# A minibinder at the strand and helix of SUMO

The starting design is an 88-residue minibinder that lays its last strand alongside a strand of its target, the small ubiquitin-related modifier (SUMO).

Target sequence: MSEEKPKEGVKTENDHINLKVAGQDGSVVQFKIKRHTPLSKLMKAYCERQGLSMRQIRFRFDGQPINETDTPAQLEMEDEDTIDVFQQQTGGTSSRGTIPTPGGCPNICC

Starting design: LYTFERTKNDLRALIRFSESVDLYDAILYDKRYGGRYYRAIRYYSEVDGDIINLYIRFRDSDGMYYLLEIEFDKRSGYFRWQMYIVIN

Predicted starting complex, target first:
């Protein structure tokens, strides 16, 4: 319990709004962010906190994808609004099935 | 307003009522748990009758900022808390 005393501060950030980020598992992470700060900062912080990569998930607000340059002001977000997180489909290549050409599969065993 | 020492004592009281390892680690601890340390940098507290409200700002070892809000009822021992990641 170190010599480093925390300084007395203020109760809340006056220029921030609260946003919730809800996962499909029912989890919620809460953020405080300024209205003109790019949401990419929030999305990166979420991924770092959760141990996820930005490529694994997508973020939506009101059903619309959030772009990296979007801000809460641009999307008209209000205090206590929720951002939804969805799993990016991984390995979602449609399997075409391998259909060998008739009579033309010399690779198999020779 | 509360001094740092009083805030620390209130946190210790909350830890006695908490069964959450994560809350304990967030409030008081500077140890590698999952590769992360937390250091309190600012605090604010207020009393409203029997309710103590604590507002503690942390910085973790990765440079992320947090606000921990705690509401504690002195008489019942009931408490609740919420943590926010603060984006500057």
């Amino acid at each position: 319990m170190s010599e480093e005393k925390p300084k007395e501060g203020v109760k809340t950030e006056n220029d921030h709004i609260n946003l919730k980020v809800a996962g499909q598992d029912g989890s919620v992470v809460q953020f405080k962010i300024k209205r003109h700060t790019p949401l990419s900062k929030l999305m990166k912080a979420y991924c770092e906190r959760q141990g996820l990569s930005m490529r694994q998930i997508r973020f939506r607000f009101d059903g619309q994808p959030i772009n990296e340059t979007d801000t809460p002001a641009q999307l008209e977000m209000e205090d206590e609004d929720t951002i939804d997180v969805f799993q990016q489909q991984t390995g979602g290549t449609s399997s075409r099935g391998t259909i060998p050409t008739p009579g033309g599969c010399p690779n198999i065993c020779c | 307003l509360y001094t740092f020492e009083r805030t620390k004592n209130d946190l210790r009281a909350l830890i006695r009522f908490s069964e959450s390892v994560d809350l304990y680690d967030a409030i008081l601890y500077d140890k590698r748990y999952g590769g992360r340390y937390y250091r309190a940098i600012r605090y604010y507290s207020e009393v409203d009758g029997d309710i103590i409200n604590l507002y503690i700002r942390f910085r973790d070892s990765d440079g992320m900022y947090y606000l921990l809000e705690i509401e504690f009822d002195k008489r019942s021992g009931y408490f609740r808390w919420q943590m926010y990641i603060v984006i500057n």

Binder Ile85 and Ile87 form backbone hydrogen bonds with the target strand at Gln30 and Lys32, while their side chains lie between that strand and a helix. Binder Met64 rests on the helix, and binder residues 39–46 follow the target's N-terminal tail. Every structure and every effect on binding described here comes from computation, not experiment.

## 1. Asp62→Asn

Binder Asp62 sits in a loop, without steady target contact. The predicted verdict on its replacement is essentially unchanged binding. Asn62 hydrogen-bonds to target Glu48 to no evident benefit, and the starting design remains the incumbent, the best so far.

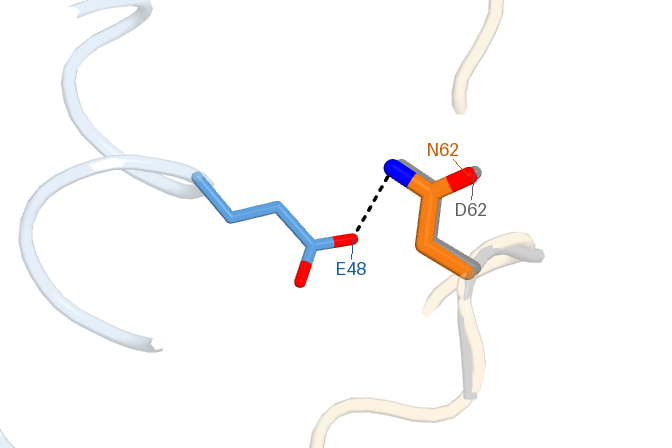
Asp62→Asn beside target Glu48, with the old side chain gray, the new one orange and target residues blue. Only one of the repeated predictions is pictured each time, with dashes for its possible hydrogen bonds; only those that persist from model to model count as bonds in the text.

## 2. Met64→Lys + Met83→Leu

Binder Met64 lies against target Ala45, Glu48 and Arg49; Met83 grazes target Gln30. The pair is computed to be affinity-reducing. Lys64 forms a salt bridge with Glu48, Leu83 stays marginal, and the pose shifts. The charge pair may not repay the lost packing.

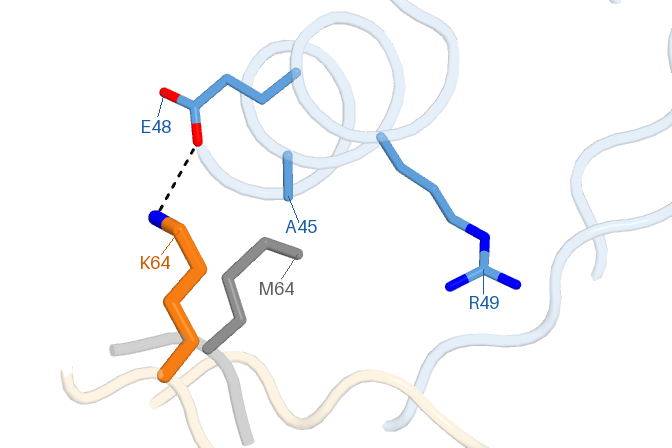
Met64→Lys with target Ala45, Glu48 and Arg49.

## 3. Asn88→Gln

The binder's terminal Asn88 brushes target His16, Thr37 and Lys41. Predicted affinity after the replacement turns out about the same. Gln88 only skims Lys41, consistent with a peripheral side chain.

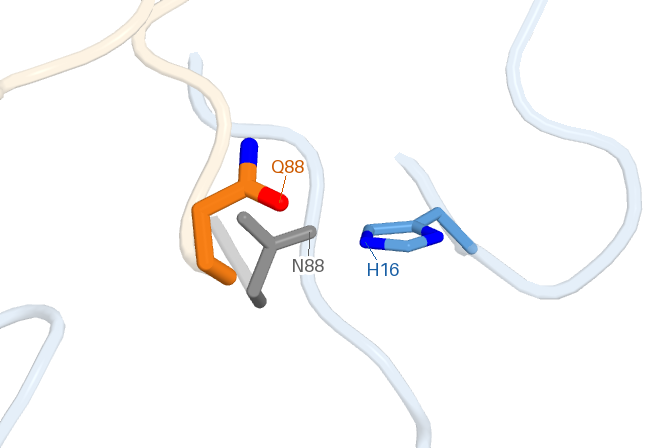
Asn88→Gln with target His16.

## 4. Val21→Gly + Asp22→Arg

Neither binder loop residue contacts the target steadily. Carrying both replacements, the binder is expected to attach more firmly, and this variant becomes the incumbent. The new residues make no steady contact either, but the pose shifts: binder Asn9 and Leu11 engage target Arg49, and binder Arg32 replaces Arg36 near that like charge. The benefit appears indirect and cannot be assigned to either replacement.

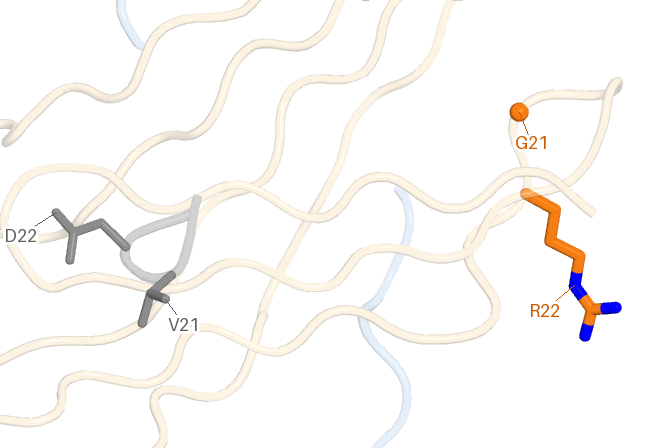
Val21→Gly + Asp22→Arg, with the old binder laid onto the new pose and no target residue close enough to draw.

## 5. Ile85→Ala

Binder Ile85 nestles against target Val29, Phe31 and Arg49. The modelled verdict is greatly reduced binding. Ala85 keeps the backbone hydrogen bonds, but of those packing partners reaches only Phe31. Strand pairing apparently needs the support of nonpolar bulk between strand and helix.

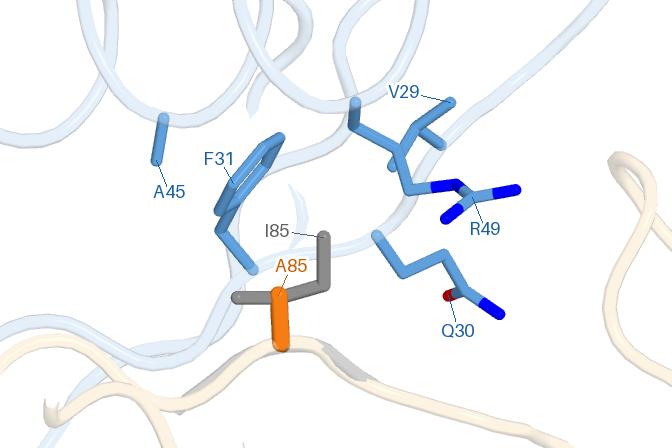
Ile85→Ala with target Val29, Gln30, Phe31, Ala45 and Arg49.

## 6. Ile27→Val + Ile87→Met

Binder Ile27 has no steady target contact, whereas Ile87 sits among target Phe31, Ile33, Lys41 and Leu42. The prediction marks this pair as affinity-reducing. Met87 keeps the same partners and Val27 gains none, so the contacts do not explain the loss. Flexible methionine may fit less snugly, or valine may support the fold less well.

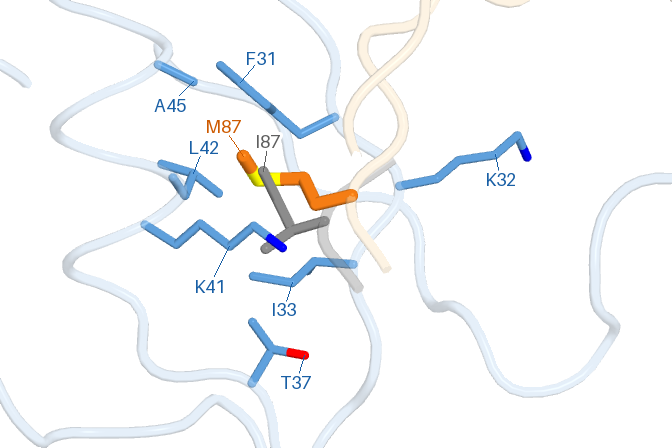
Ile87→Met amid target residues including Phe31, Ile33, Lys41 and Leu42.

## 7. Asn9→Asp + Tyr43→Trp

The backbone of binder Asn9 hydrogen-bonds to target Arg49; Tyr43 has no steady contact in the incumbent. Computed affinity turns out roughly unchanged. Trp43 meets target Pro6 and Glu8 and pairs with the tail's backbone, while Asp9 and several other binder residues lose contacts with Arg49. Gains and losses may cancel.

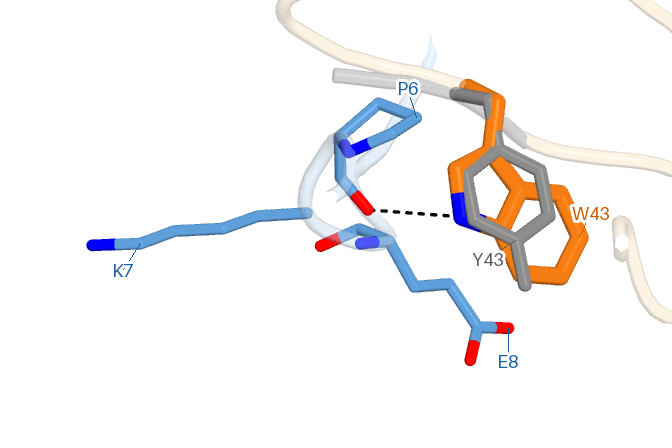
Tyr43→Trp with target Pro6, Lys7 and Glu8.

## 8. Tyr55→Trp + Tyr84→Asn

Binder Tyr55 lacks a steady partner, and Tyr84, on the pairing strand, lies across target Gln30 and Lys32. With these replacements, the binder is predicted to attach less firmly. Trp55 reaches target Lys11, but Asn84 retains only Lys32. Loss of the aromatic cover is a plausible cause, though not isolated here.

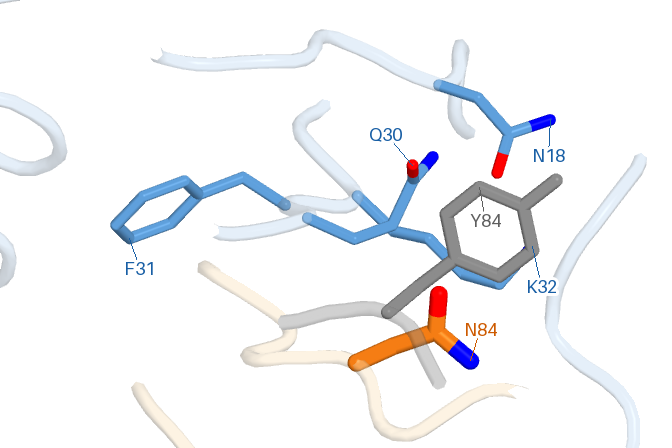
Tyr84→Asn with target Asn18, Gln30, Phe31 and Lys32.

## 9. Leu11→Ile + Asp25→Gly

Binder Leu11 leans on target Arg49; Asp25 makes no steady contact. The computed verdict is reduced binding. Ile11 scarcely reaches Arg49, and binder Asn9 loses its bond to that residue. Altered branching could be responsible, as could a strand loosened by Gly25, which has no target partner.

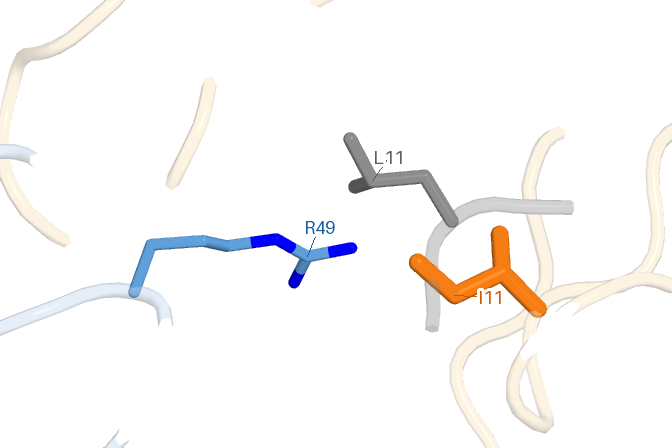
Leu11→Ile with target Arg49.

## 10. Tyr43→His

Binder Tyr43 lies near the target's tail without holding it. Its replacement is modelled as affinity-neutral. His43 makes no steady contact either, suggesting that this pose asks little of the ring.

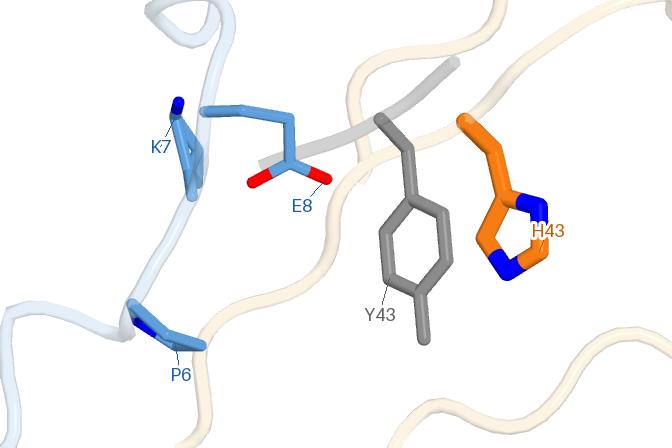
Tyr43→His with target Pro6, Lys7 and Glu8.

## 11. Tyr38→Asn

Binder Tyr38, a strand residue initially bonded to target Arg49, has no steady contact in the incumbent. Predicted affinity turns out higher, making this variant the new incumbent. Asn38 also lacks a target partner. Elsewhere, binder Met64 gains packing against target Glu48 while other packing is lost, so the contacts offer no clear explanation.

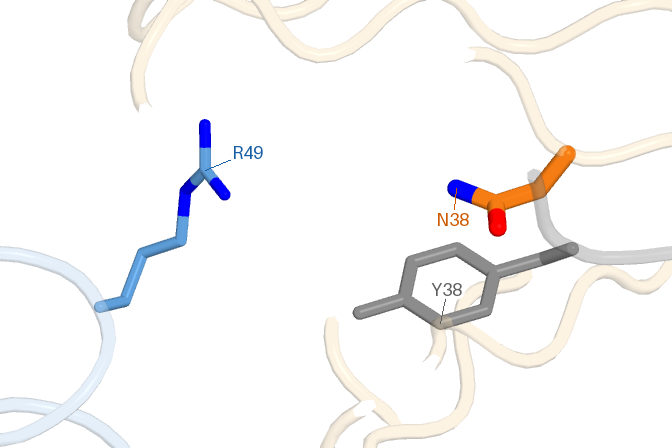
Tyr38→Asn with target Arg49.

## 12. Tyr84→Asn + Ile87→Gln

Binder Tyr84 now hydrogen-bonds to target Asn18 and covers Gln30, Phe31 and Lys32; binder Ile87 occupies the groove between strand and helix. Carrying both replacements, the binder is expected to attach far less firmly. No reliable pose emerges, so new contacts cannot be described. Polar amides probably substitute poorly for the ring and the buried hydrocarbon.

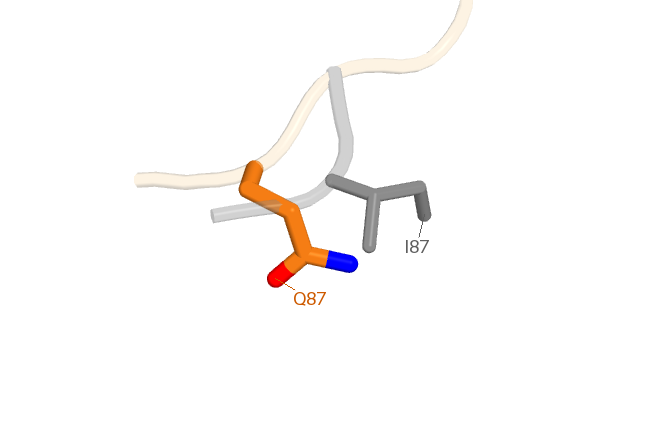
Ile87→Gln, with the old binder laid onto the new pose and no target residue near enough to draw.

## 13. Leu11→Asp

Binder Leu11 still rests against target Arg49. The predicted verdict is reduced binding. Asp11 forms a salt bridge with Arg49, but binder Asn9 and Tyr66 lose their hydrogen bonds to it. Together with the isoleucine variant, this suggests that leucine's fit matters more than opposite charge.

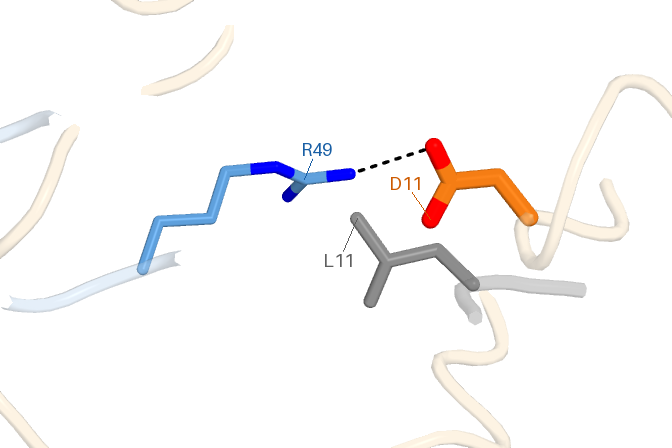
Leu11→Asp with target Arg49.

## 14. Tyr84→Phe

Binder Tyr84 offers a ring to the target strand and a hydrogen bond to target Asn18. Removing its hydroxyl is computed to be affinity-reducing. Phe84 still touches target Asn18, Gln30 and Lys32, but loses the hydrogen bond and the Phe31 contact. The hydroxyl probably helps to seat the ring.

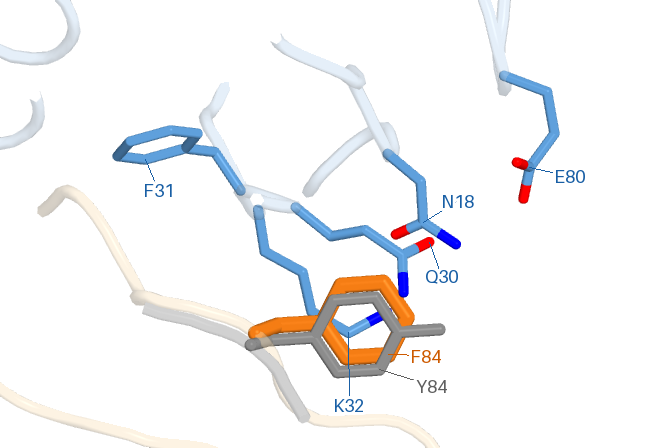
Tyr84→Phe with target Asn18, Gln30, Phe31, Lys32 and Glu80.

## 15. Tyr44→Phe

Binder Tyr44 lightly contacts Gly9 and Val10 in the target's tail. Modelled affinity turns out much the same. Phe44 settles against target Val10 and Lys11, so this hydroxyl seems dispensable, but the incumbent stands.

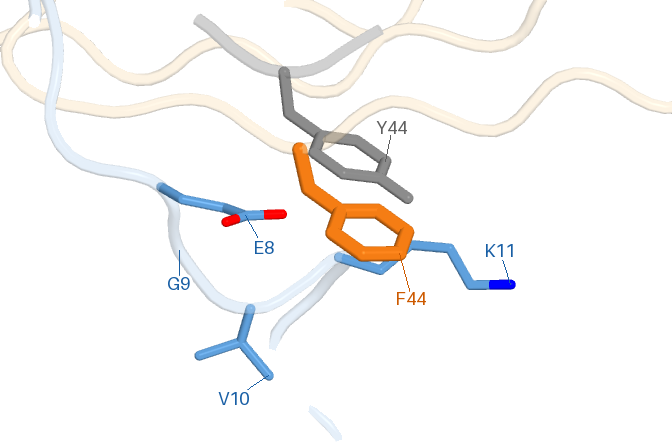
Tyr44→Phe with target Glu8, Gly9, Val10 and Lys11.

## 16. Met64→Glu + Glu69→Lys

Binder Met64 lies on the target helix, and Glu69 forms a salt bridge with target Lys32. So altered, the binder is predicted to attach far less firmly. Glu64 sits near the like charge of target Glu48, and Lys69 has no steady partner. Both changes look electrostatically unfavorable, though their shares are unknown.

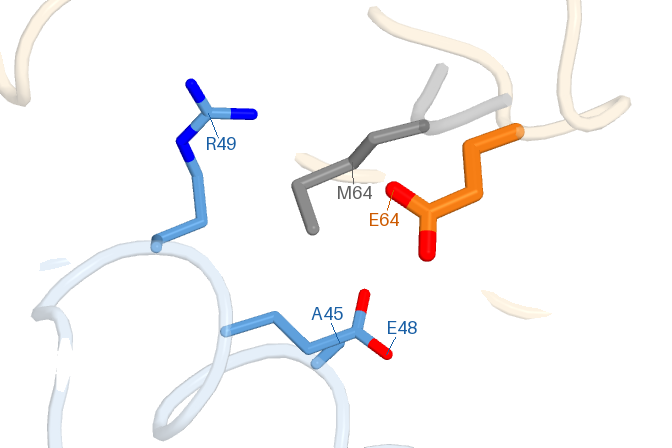
Met64→Glu with target Ala45, Glu48 and Arg49.

## 17. Asp62→Asn + Asn88→Gln

Binder Asp62 now lies close to target Glu48, and the backbone of Asn88 bonds to target Lys41. The computed verdict is improved binding, and the variant becomes the incumbent. Asn62 hydrogen-bonds to Glu48, while Gln88 merely grazes Lys41. Each replacement was neutral in the starting design; the difference may be that Asn62 now relieves a repulsion, although neither is tested alone in this pose.

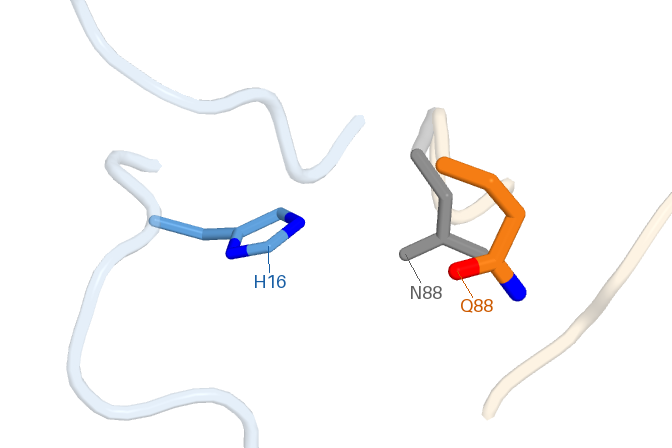
Asn88→Gln with target His16.

## 18. Glu46→Trp

Binder Glu46, on the strand beside the tail, forms a salt bridge with target Lys11. Its replacement is predicted to be strongly affinity-reducing. Trp46 only brushes target Glu3, and binder Tyr44 and Arg57 also lose contact with Lys11. The charge pair probably holds this stretch of tail in place.

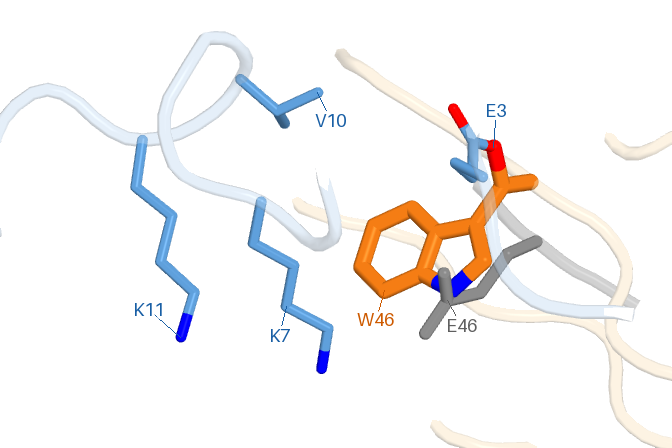
Glu46→Trp with target Glu3, Lys7, Val10 and Lys11.

## 19. Lys8→Asp + Met64→Val

Binder Lys8 skims target Val28 and Gln30, while Met64 rests on target Ala45 and Glu48. Computed affinity turns out far lower. Asp8 hardly reaches target Arg49, Val64 only grazes Glu48, and binder Asp30 loses its salt bridge to Arg49. Valine may be too short for the helix, but the charge reversal could also contribute.

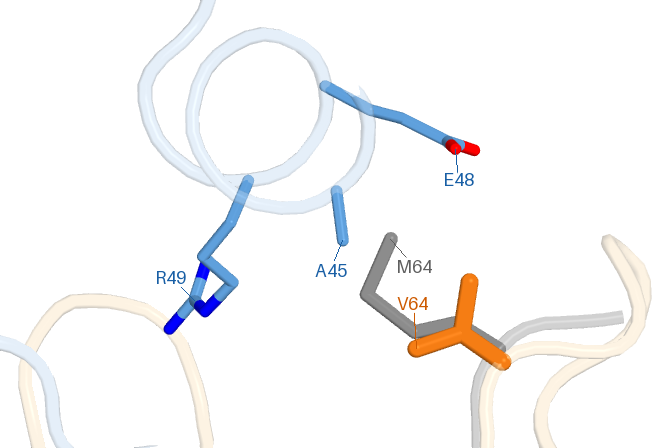
Met64→Val with target Ala45, Glu48 and Arg49.

## What the target asks of a binder

The best design carries Val21→Gly + Asp22→Arg + Tyr38→Asn + Asp62→Asn + Asn88→Gln. It is predicted to bind far better than the start, with a confidently modelled interface.

Final design: LYTFERTKNDLRALIRFSESGRLYDAILYDKRYGGRYNRAIRYYSEVDGDIINLYIRFRDSNGMYYLLEIEFDKRSGYFRWQMYIVIQ

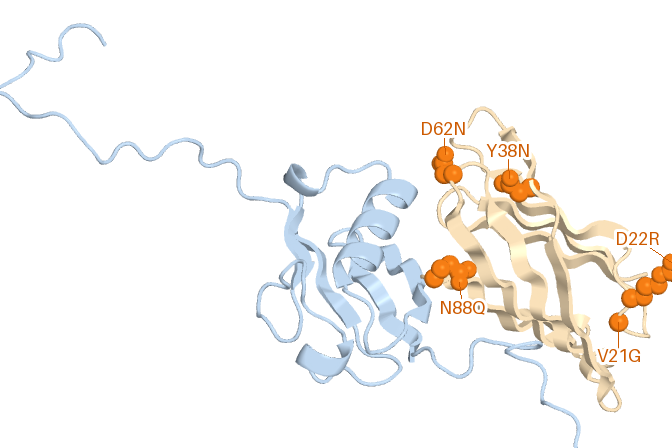
The final complex, with the target pale blue, the binder pale orange and side chains that differ from the start as orange spheres.

The predictions favor a binder strand paired with target Gln30–Lys32, with isoleucines at binder positions 85 and 87 filling the groove around target Phe31. Beside them, binder position 84 is best served by tyrosine, hydroxyl included.

Along the target helix, they favor binder Met64 against Ala45 and Glu48, binder Leu11 against Arg49, and probably a neutral amide at binder position 62. At the tail, they favor binder Glu46 opposite target Lys11, while binder positions 43 and 44 tolerate other rings.

They disfavor small or polar residues in the groove, aspartate at binder position 11, and a bulky ring in place of Glu46. Charged or short side chains at 64 and a reversed charge at 69 also look unfavorable, though that evidence comes only from paired replacements. A new salt bridge that displaces existing packing brings no predicted gain in this series.